User: The target is a bacterial DUF2007 domain-containing protein.

Target sequence: MEELVLLGKTSNRMEAEVIKSYLEDNGIFVFLKSSTVPYGDGPYMGIGGPVEVWIPESSIKVAIELVEKKKEEEGGGFQIDPAER

Starting binder: SKKERITVFEVIIEVLKEIKELLKEYADEDEEIRELYFQVEEVIKAIKKNNDVDAFKEILEALNEKKEAFADFFPDAFPDLVRKLEMLEKMMQ

Predicted starting complex, target first:
Amino acid sequence: MEELVLLGKTSNRMEAEVIKSYLEDNGIFVFLKSSTVPYGDGPYMGIGGPVEVWIPESSIKVAIELVEKKKEEEGGGFQIDPAER
Amino acid sequence: SKKERITVFEVIIEVLKEIKELLKEYADEDEEIRELYFQVEEVIKAIKKNNDVDAFKEILEALNEKKEAFADFFPDAFPDLVRKLEMLEKMMQ
């Protein structure tokens, strides 16, 4: 059974959505997961930790190439997870 | 550093939780939505307990049948989430 692997994280939620859309346009399934802060009525009700970008393991090589190409062409702060390097 | 992994089942559970939250909004107003809300909740439990593939396939079929019926309540979010579940089902094969 296929698993998903962490492609990378960003604290910029707009960047996470852009990366997701870019990868999806290239046929890659993407799951965005916010790092957990207990949600509720506390003073930290805003955005939790970084947004994590998860993709199928079979897509990791292509996804890295696409993200690196995008960074070369447009810039950006999205960091590929060190475990994938 | 160690490569992080999650299973397709864990992702399915998270998508089903999102669907449950959409349904919750109208569960007090619509019997059909309320029934589906509880069905989704039970399937989440079944998947958590033993990776119940049959329960997942059953709820996916039920959700697909409701897309048109629920269009007035959830015009964009519901179809998108069901499509994600369909893609996840394909990754199980």

Model: All structures and effects on binding described here are computed estimates, untested by experiment.

User: Would ordering Glu4Arg+Ile6Glu+Leu22Ala+Leu85Phe give me a better binder than the starting design?

Model: No, a far worse one is predicted. In the starting binder's strand, Glu4 rests against target Leu6 and Trp54, while Ile6 hydrogen-bonds backbone to backbone with target Leu4 and nestles among Leu4, Phe31 and Trp54. Binder Leu22 and Leu85 have no consistent target contact. The edited binder cannot be placed reliably at all. A charge in Ile6's hydrophobic surroundings is a plausible cause, but the edits cannot be separated. The starting design remains the reference.

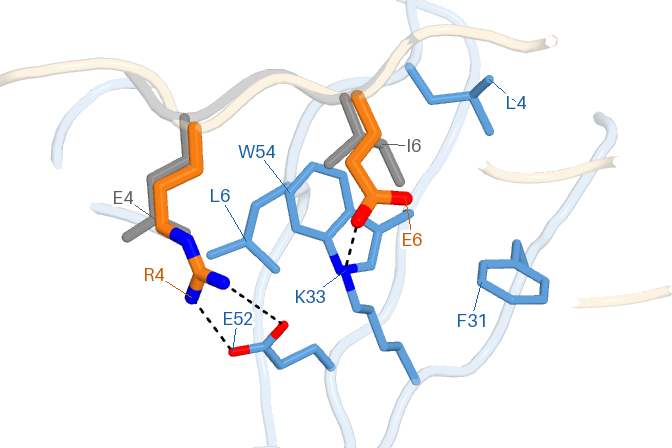
Glu4Arg and Ile6Glu near target Leu4, Leu6, Phe31 and Trp54, with old side chains gray, new ones orange and target residues blue. These views use one predicted model apiece and draw its polar contacts as dashes; the text goes by what most predictions agree on, which may be fewer bonds.

User: Does Glu4His cost us anything in binding to the target?

Model: No, predicted binding holds. Histidine keeps glutamate's contacts with target Leu6 and Trp54 and adds a backbone hydrogen bond to Leu6. That bond brings no evident gain, so the reference stays.

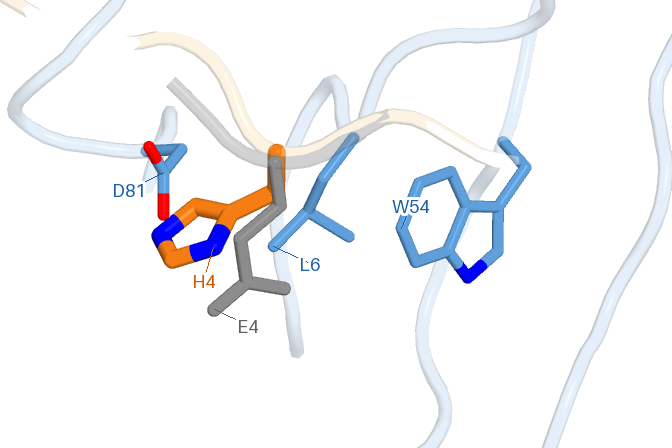
Glu4His beside target Leu6, Trp54 and Asp81.

User: Can you tell me whether Glu25His improves affinity for the target?

Model: No, computed affinity is steady. Position 25, in the binder's first helix, makes no lasting target contact with either side chain, which probably explains the indifference. The edit is not kept.

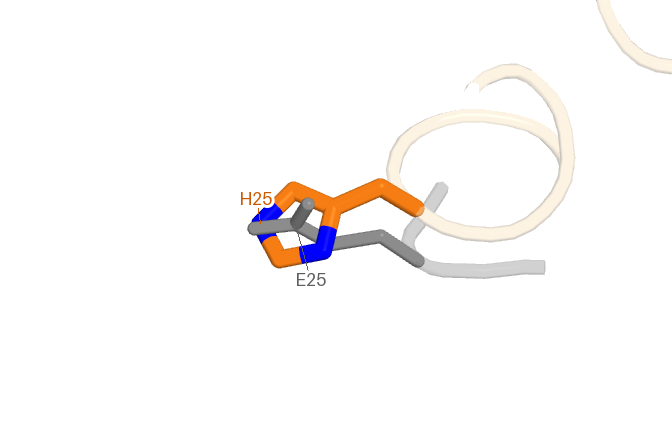
Glu25His, with no target residue near enough to draw.

User: Classify the effect of Glu4Ala on affinity: enhancing, neutral or detrimental?

Model: Neutral, as modeled. Alanine still touches target Trp54 but gives up Leu6. With glutamate, histidine and alanine faring alike, this side chain seems to contribute little. The reference is unchanged.

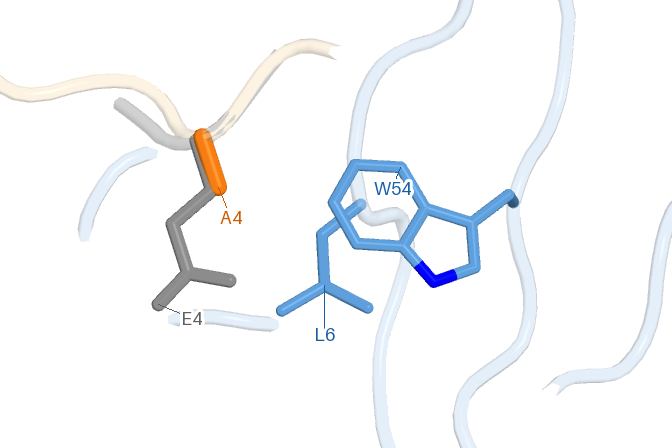
Glu4Ala beside target Leu6 and Trp54.

User: Compared with the reference, does the Ile6Met version have improved binding?

Model: Yes, predicted binding improves. Methionine retains the backbone bond to target Leu4 and the contact with Trp54, though it loses isoleucine's packing against Leu4 and Phe31. Elsewhere, binder Glu4 gains a backbone bond to target Leu6 while nearing the like-charged Asp81, and binder Lys84 forms a salt bridge with target Glu24. A flexible, unbranched side chain may let the binder settle more comfortably. This design becomes the reference.

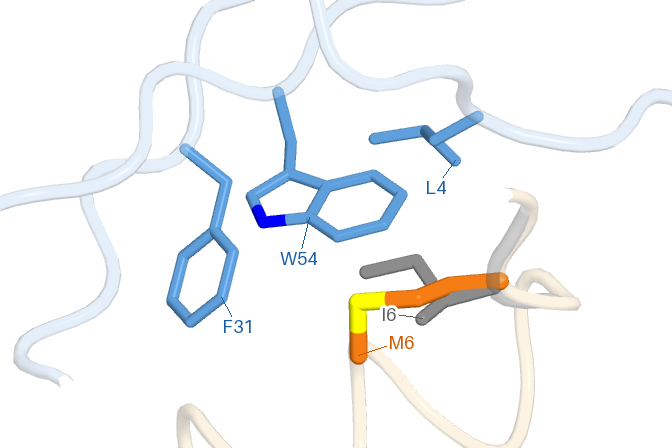
Ile6Met among target Leu4, Phe31 and Trp54.

User: Could Glu14Val weaken the interaction with the target?

Model: Yes, it is predicted to weaken it. Both residues touch target Phe31 from the binder's first helix. The differences lie further off: binder Met91 gains contact with target Leu4, but binder Lys84 loses its salt bridge to Glu24, its contact with Phe29 and its hydrogen bond to the Val30 backbone. Short, branched valine may alter how the helices sit. The edit is dropped.

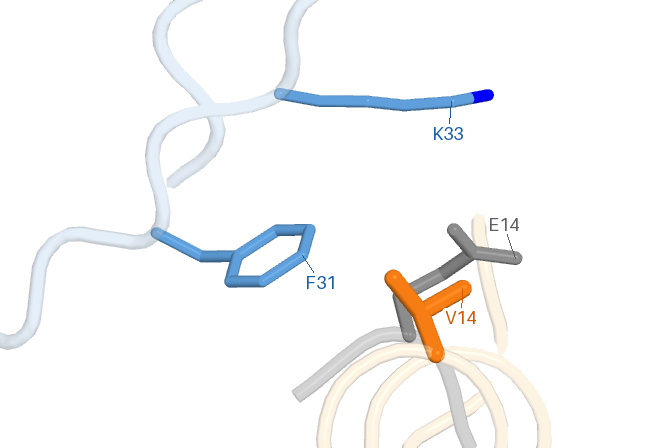
Glu14Val beside target Phe31 and Lys33.

User: Would ordering Met6Leu+Val8Lys+Glu14Asp+Lys84Glu get me a better binder?

Model: No, a worse one, by prediction. Leu6 preserves methionine's contacts, Lys8 reaches target Glu2 as well as Met1, and Asp14 adds a salt bridge to target Lys33. In the fourth helix, Glu84 pairs with target Lys20 but surrenders lysine's links to Glu24, Phe29 and Val30. Binder Glu4 also lets go of target Leu6. The new charge pairs apparently do not offset these losses, though no single edit can be blamed. The reference stands.

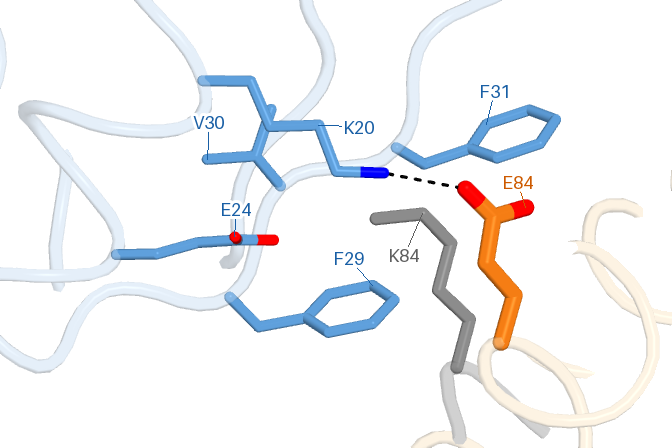
Lys84Glu near target Lys20, Glu24, Phe29 and Val30.

User: Does Val15Trp+Glu21Ile+Lys84Leu+Met87Tyr cost us any binding?

Model: Yes, a large loss is predicted. Trp15 touches target Phe31 as valine did, Ile21 newly grazes Tyr39, and Tyr87 adds Pro56 to methionine's contact with Phe29. Leu84 lies against target Phe29 and Phe31 but cannot make lysine's polar bonds. The binder shifts, its Glu14 leaving Phe31 and its Leu88 and Met91 leaving Phe29. The added bulk may disturb the existing fit. None of this is carried forward.

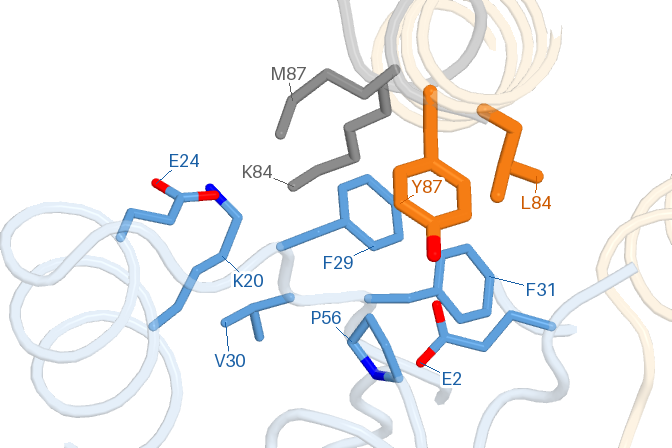
Lys84Leu and Met87Tyr near target Glu24, Phe29, Phe31 and Pro56.

User: Please tell me whether Ser1Lys+Lys3Ala+Phe9Leu+Arg83Val improves affinity.

Model: No, computed affinity drops sharply. Position 1 only brushes target Ala83 either way. In the same loop, Ala3 loses lysine's salt bridge to target Glu84 and its contact with Val5. Leu9 no longer reaches target Met1, and Val83 skims Lys20 where arginine skimmed Glu24. Binder Met87 and Lys90 pick up target Phe31 and Phe29, respectively, but Lys84 loses Glu24 and Phe29. The losses at separate sites may add up. The reference stays.

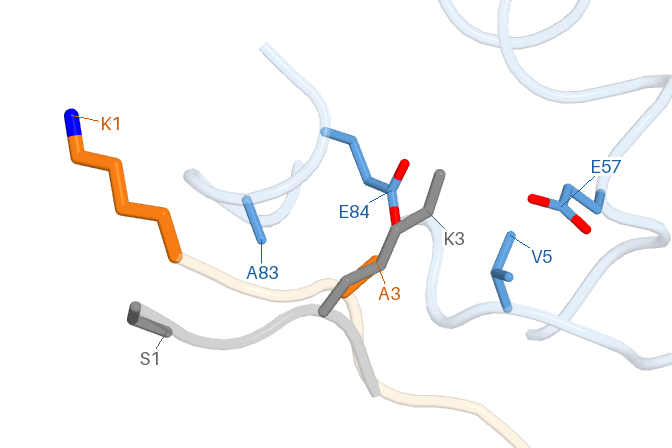
Lys3Ala and Ser1Lys near target Val5, Ala83 and Glu84.

User: Is Lys3Tyr+Val11Ile+Glu21Met+Lys84His enhancing, neutral or detrimental?

Model: Detrimental, in the predictions. Tyr3 lies against target Ala83 and Glu84, without lysine's salt bridge. Ile11 touches target Leu4 and Phe31 as valine did, and position 21 has no stable contact either way. His84 keeps target Phe29 and Val30 but loses the bridge to Glu24, which binder Arg83 takes up. Removing the lysines may hurt beside these acidic residues, though neither edit is isolated. The design is set aside.

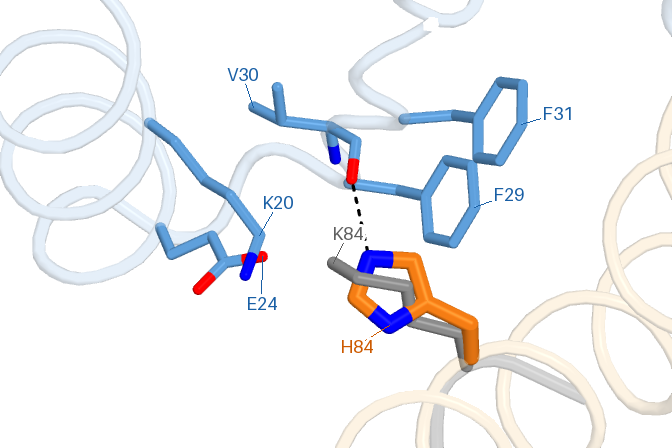
Lys84His near target Lys20, Glu24, Phe29 and Val30.

User: Against the reference, has the Met87Thr version improved binding?

Model: No, modeled binding is on a par. Threonine touches target Phe29 from the fourth helix, as methionine does, so a long hydrophobic side chain seems unnecessary here. The reference keeps Met87.

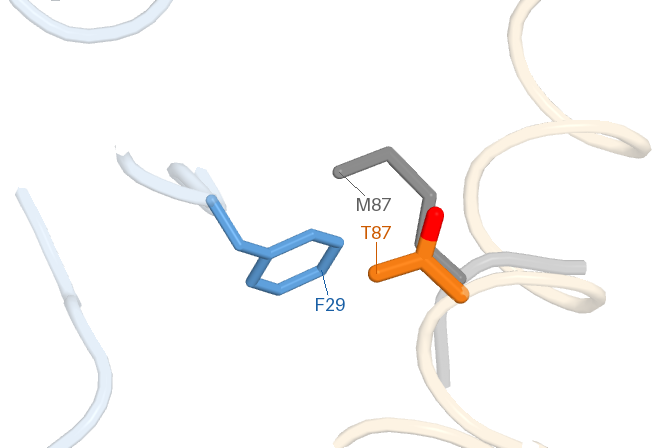
Met87Thr beside target Phe29.

User: Could Val8Trp weaken the interaction?

Model: Yes, it is expected to weaken it greatly. Valine, early in the first helix, touches only target Met1. Tryptophan also reaches Glu2, Leu4 and Phe29 and hydrogen-bonds to the Glu2 backbone. However, binder Lys84 loses its bonds to target Glu24 and Val30. The large ring may act as a wedge, gaining local contact at the expense of the wider fit. Val8 stays.

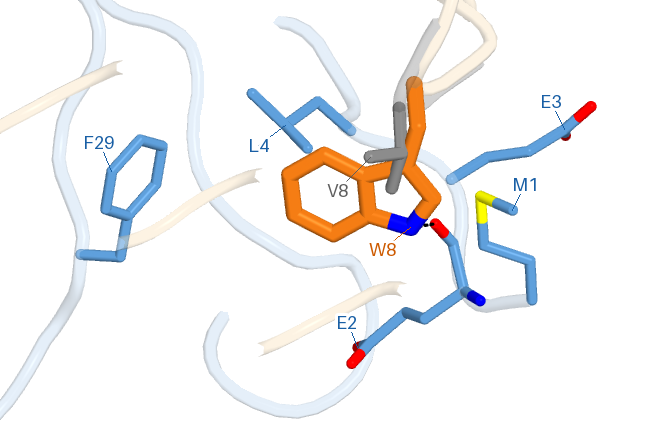
Val8Trp among target Met1, Glu2, Leu4 and Phe29.

User: Would Met6Gln give me a better binder than I have now?

Model: No, the prediction is a worse binder. Glutamine keeps the backbone bond to target Leu4 and the contact with Trp54, while binder Lys3 slips off target Val5. The contacts explain little. Since glutamine is also flexible and unbranched, methionine's hydrophobic character probably matters along with its shape. Met6 stays.

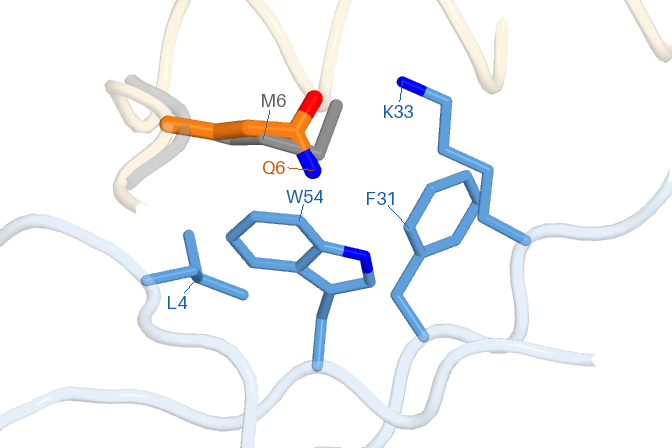
Met6Gln near target Leu4, Phe31 and Trp54.

User: Does Glu4His+Val11Thr+Glu18Gln+Ala77Tyr cost us anything in binding?

Model: No, it gains predicted binding. His4 keeps glutamate's contacts without the like charge near target Asp81, and Thr11 keeps valine's contacts with Leu4 and Phe31. Where Glu18 only grazed the target, Gln18 rests against Phe31 and Pro43 and hydrogen-bonds to the Leu32 backbone, which suits its amide. Tyr77 reaches target Pro43, where alanine had no contact. Binder Met6 and Glu14 also gain target Phe31 and Lys33, respectively, although Lys3 leaves Val5 and Asp80 nears the like-charged Glu24.

Glu4His was neutral alone in the starting design, so the wider interface at positions 18 and 77 is a plausible, unisolated explanation. This design becomes the reference.

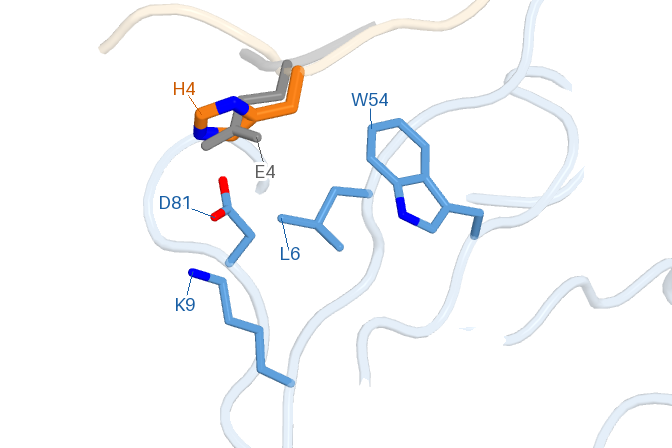
Glu4His near target Leu6, Trp54 and Asp81.

User: Can you say whether His4Tyr+Arg5Glu+Phe9His+Leu81Ile improves affinity?

Model: No, predicted affinity falls steeply. Tyr4 still touches target Leu6 but loses its backbone bond and Trp54. Arg5 bridged to target Glu3 and Glu57, whereas Glu5 sets a negative charge beside Glu3. His9 loses target Met1, and Ile81 loses leucine's faint contact with Pro43. The binder shifts, with Thr11 trading target Phe31 for Phe29. The charge reversal is a natural suspect, but it is not tried alone. The reference holds.

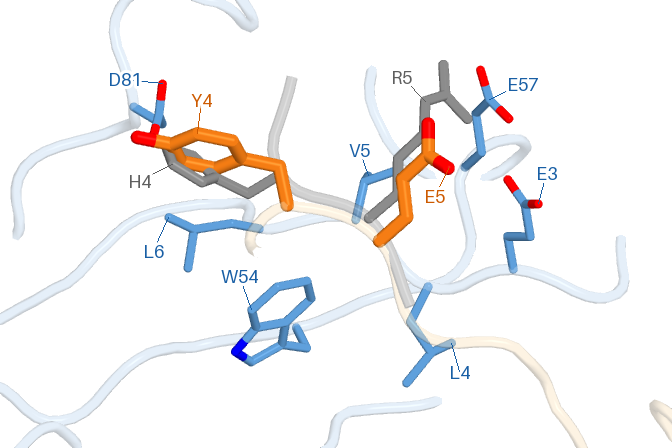
His4Tyr and Arg5Glu near target Glu3, Leu6, Trp54 and Glu57.

User: How would you classify Tyr77Leu: enhancing, neutral or detrimental?

Model: Strongly detrimental, as computed. Leucine loses tyrosine's contact with target Pro43, and the binder moves. Its Phe9 leaves target Met1 and its Asp80 loses a salt bridge to Lys20, while new contacts, including a hydrogen bond from His4 to target Asp81, fail to compensate. Aromatic rings stack well on proline, so Tyr77 may anchor this arrangement. It is retained.

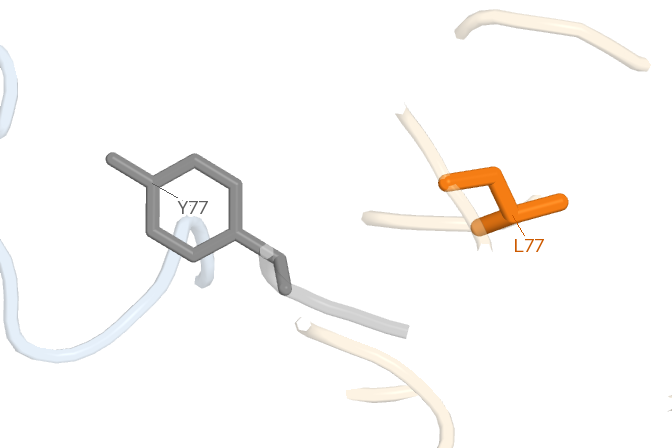
Tyr77Leu with the old binder overlaid on the new pose and no target residue close enough to draw.

User: Does the Val15Gly+Val40Ile+Lys45Arg+Lys48Arg version bind better than the reference?

Model: No, predicted binding is comparable. Positions 40, 45 and 48, in the second helix, have no regular target contact before or after. Gly15 only skims target Phe31, which valine pressed against, and binder Met6 and Gln18 lose that ring too. Some packing around Phe31 therefore seems dispensable. The reference is unchanged.

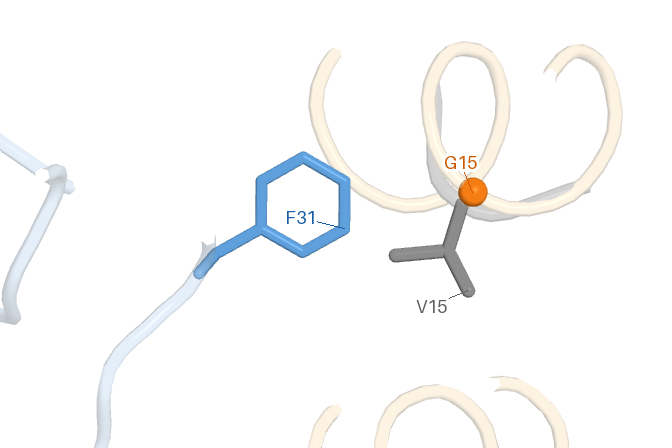
Val15Gly beside target Phe31.

User: Which design comes out best overall?

Model: The one carrying Glu4His+Ile6Met+Val11Thr+Glu18Gln+Ala77Tyr. It is predicted to bind far better than the starting design, with a confidently modeled interface.

Final binder: SKKHRMTVFETIIEVLKQIKELLKEYADEDEEIRELYFQVEEVIKAIKKNNDVDAFKEILEALNEKKEAFADFFPDYFPDLVRKLEMLEKMMQ

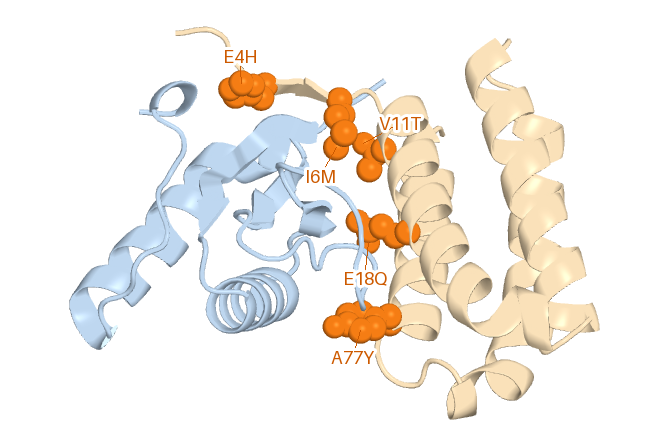
The whole final complex, with the target pale blue, the binder pale orange and side chains that differ from the start as orange spheres.

User: What does this target want from a binder?

Model: The predictions favor a binder strand whose positions 4 and 6 pair by their backbones with target Leu6 and Leu4. Position 4 accepts glutamate, histidine or alanine, while position 6, beside target Trp54, prefers methionine to isoleucine or glutamine.

In the helices, they favor a small residue at 8, glutamate over valine at 14, and tyrosine at 77 against target Pro43. Binder Phe9 covers target Met1, Gln18 bonds to the Leu32 backbone, and Met87, Leu88 and Met91 cover Phe29, with threonine also tolerated at 87.

Positive charges appear to suit binder positions 3, facing target Glu84, and 5, facing Glu3 and Glu57. Binder Lys84 links target Glu24, Phe29 and Val30, and several designs predicted to be weaker lose some of those links. These charged residues were only changed alongside others, so their individual roles are less certain.

The predictions argue against tryptophan at 8, leucine at 77, a polar side chain at 6, and combinations that remove those positive charges or add bulk at the expense of the existing fit.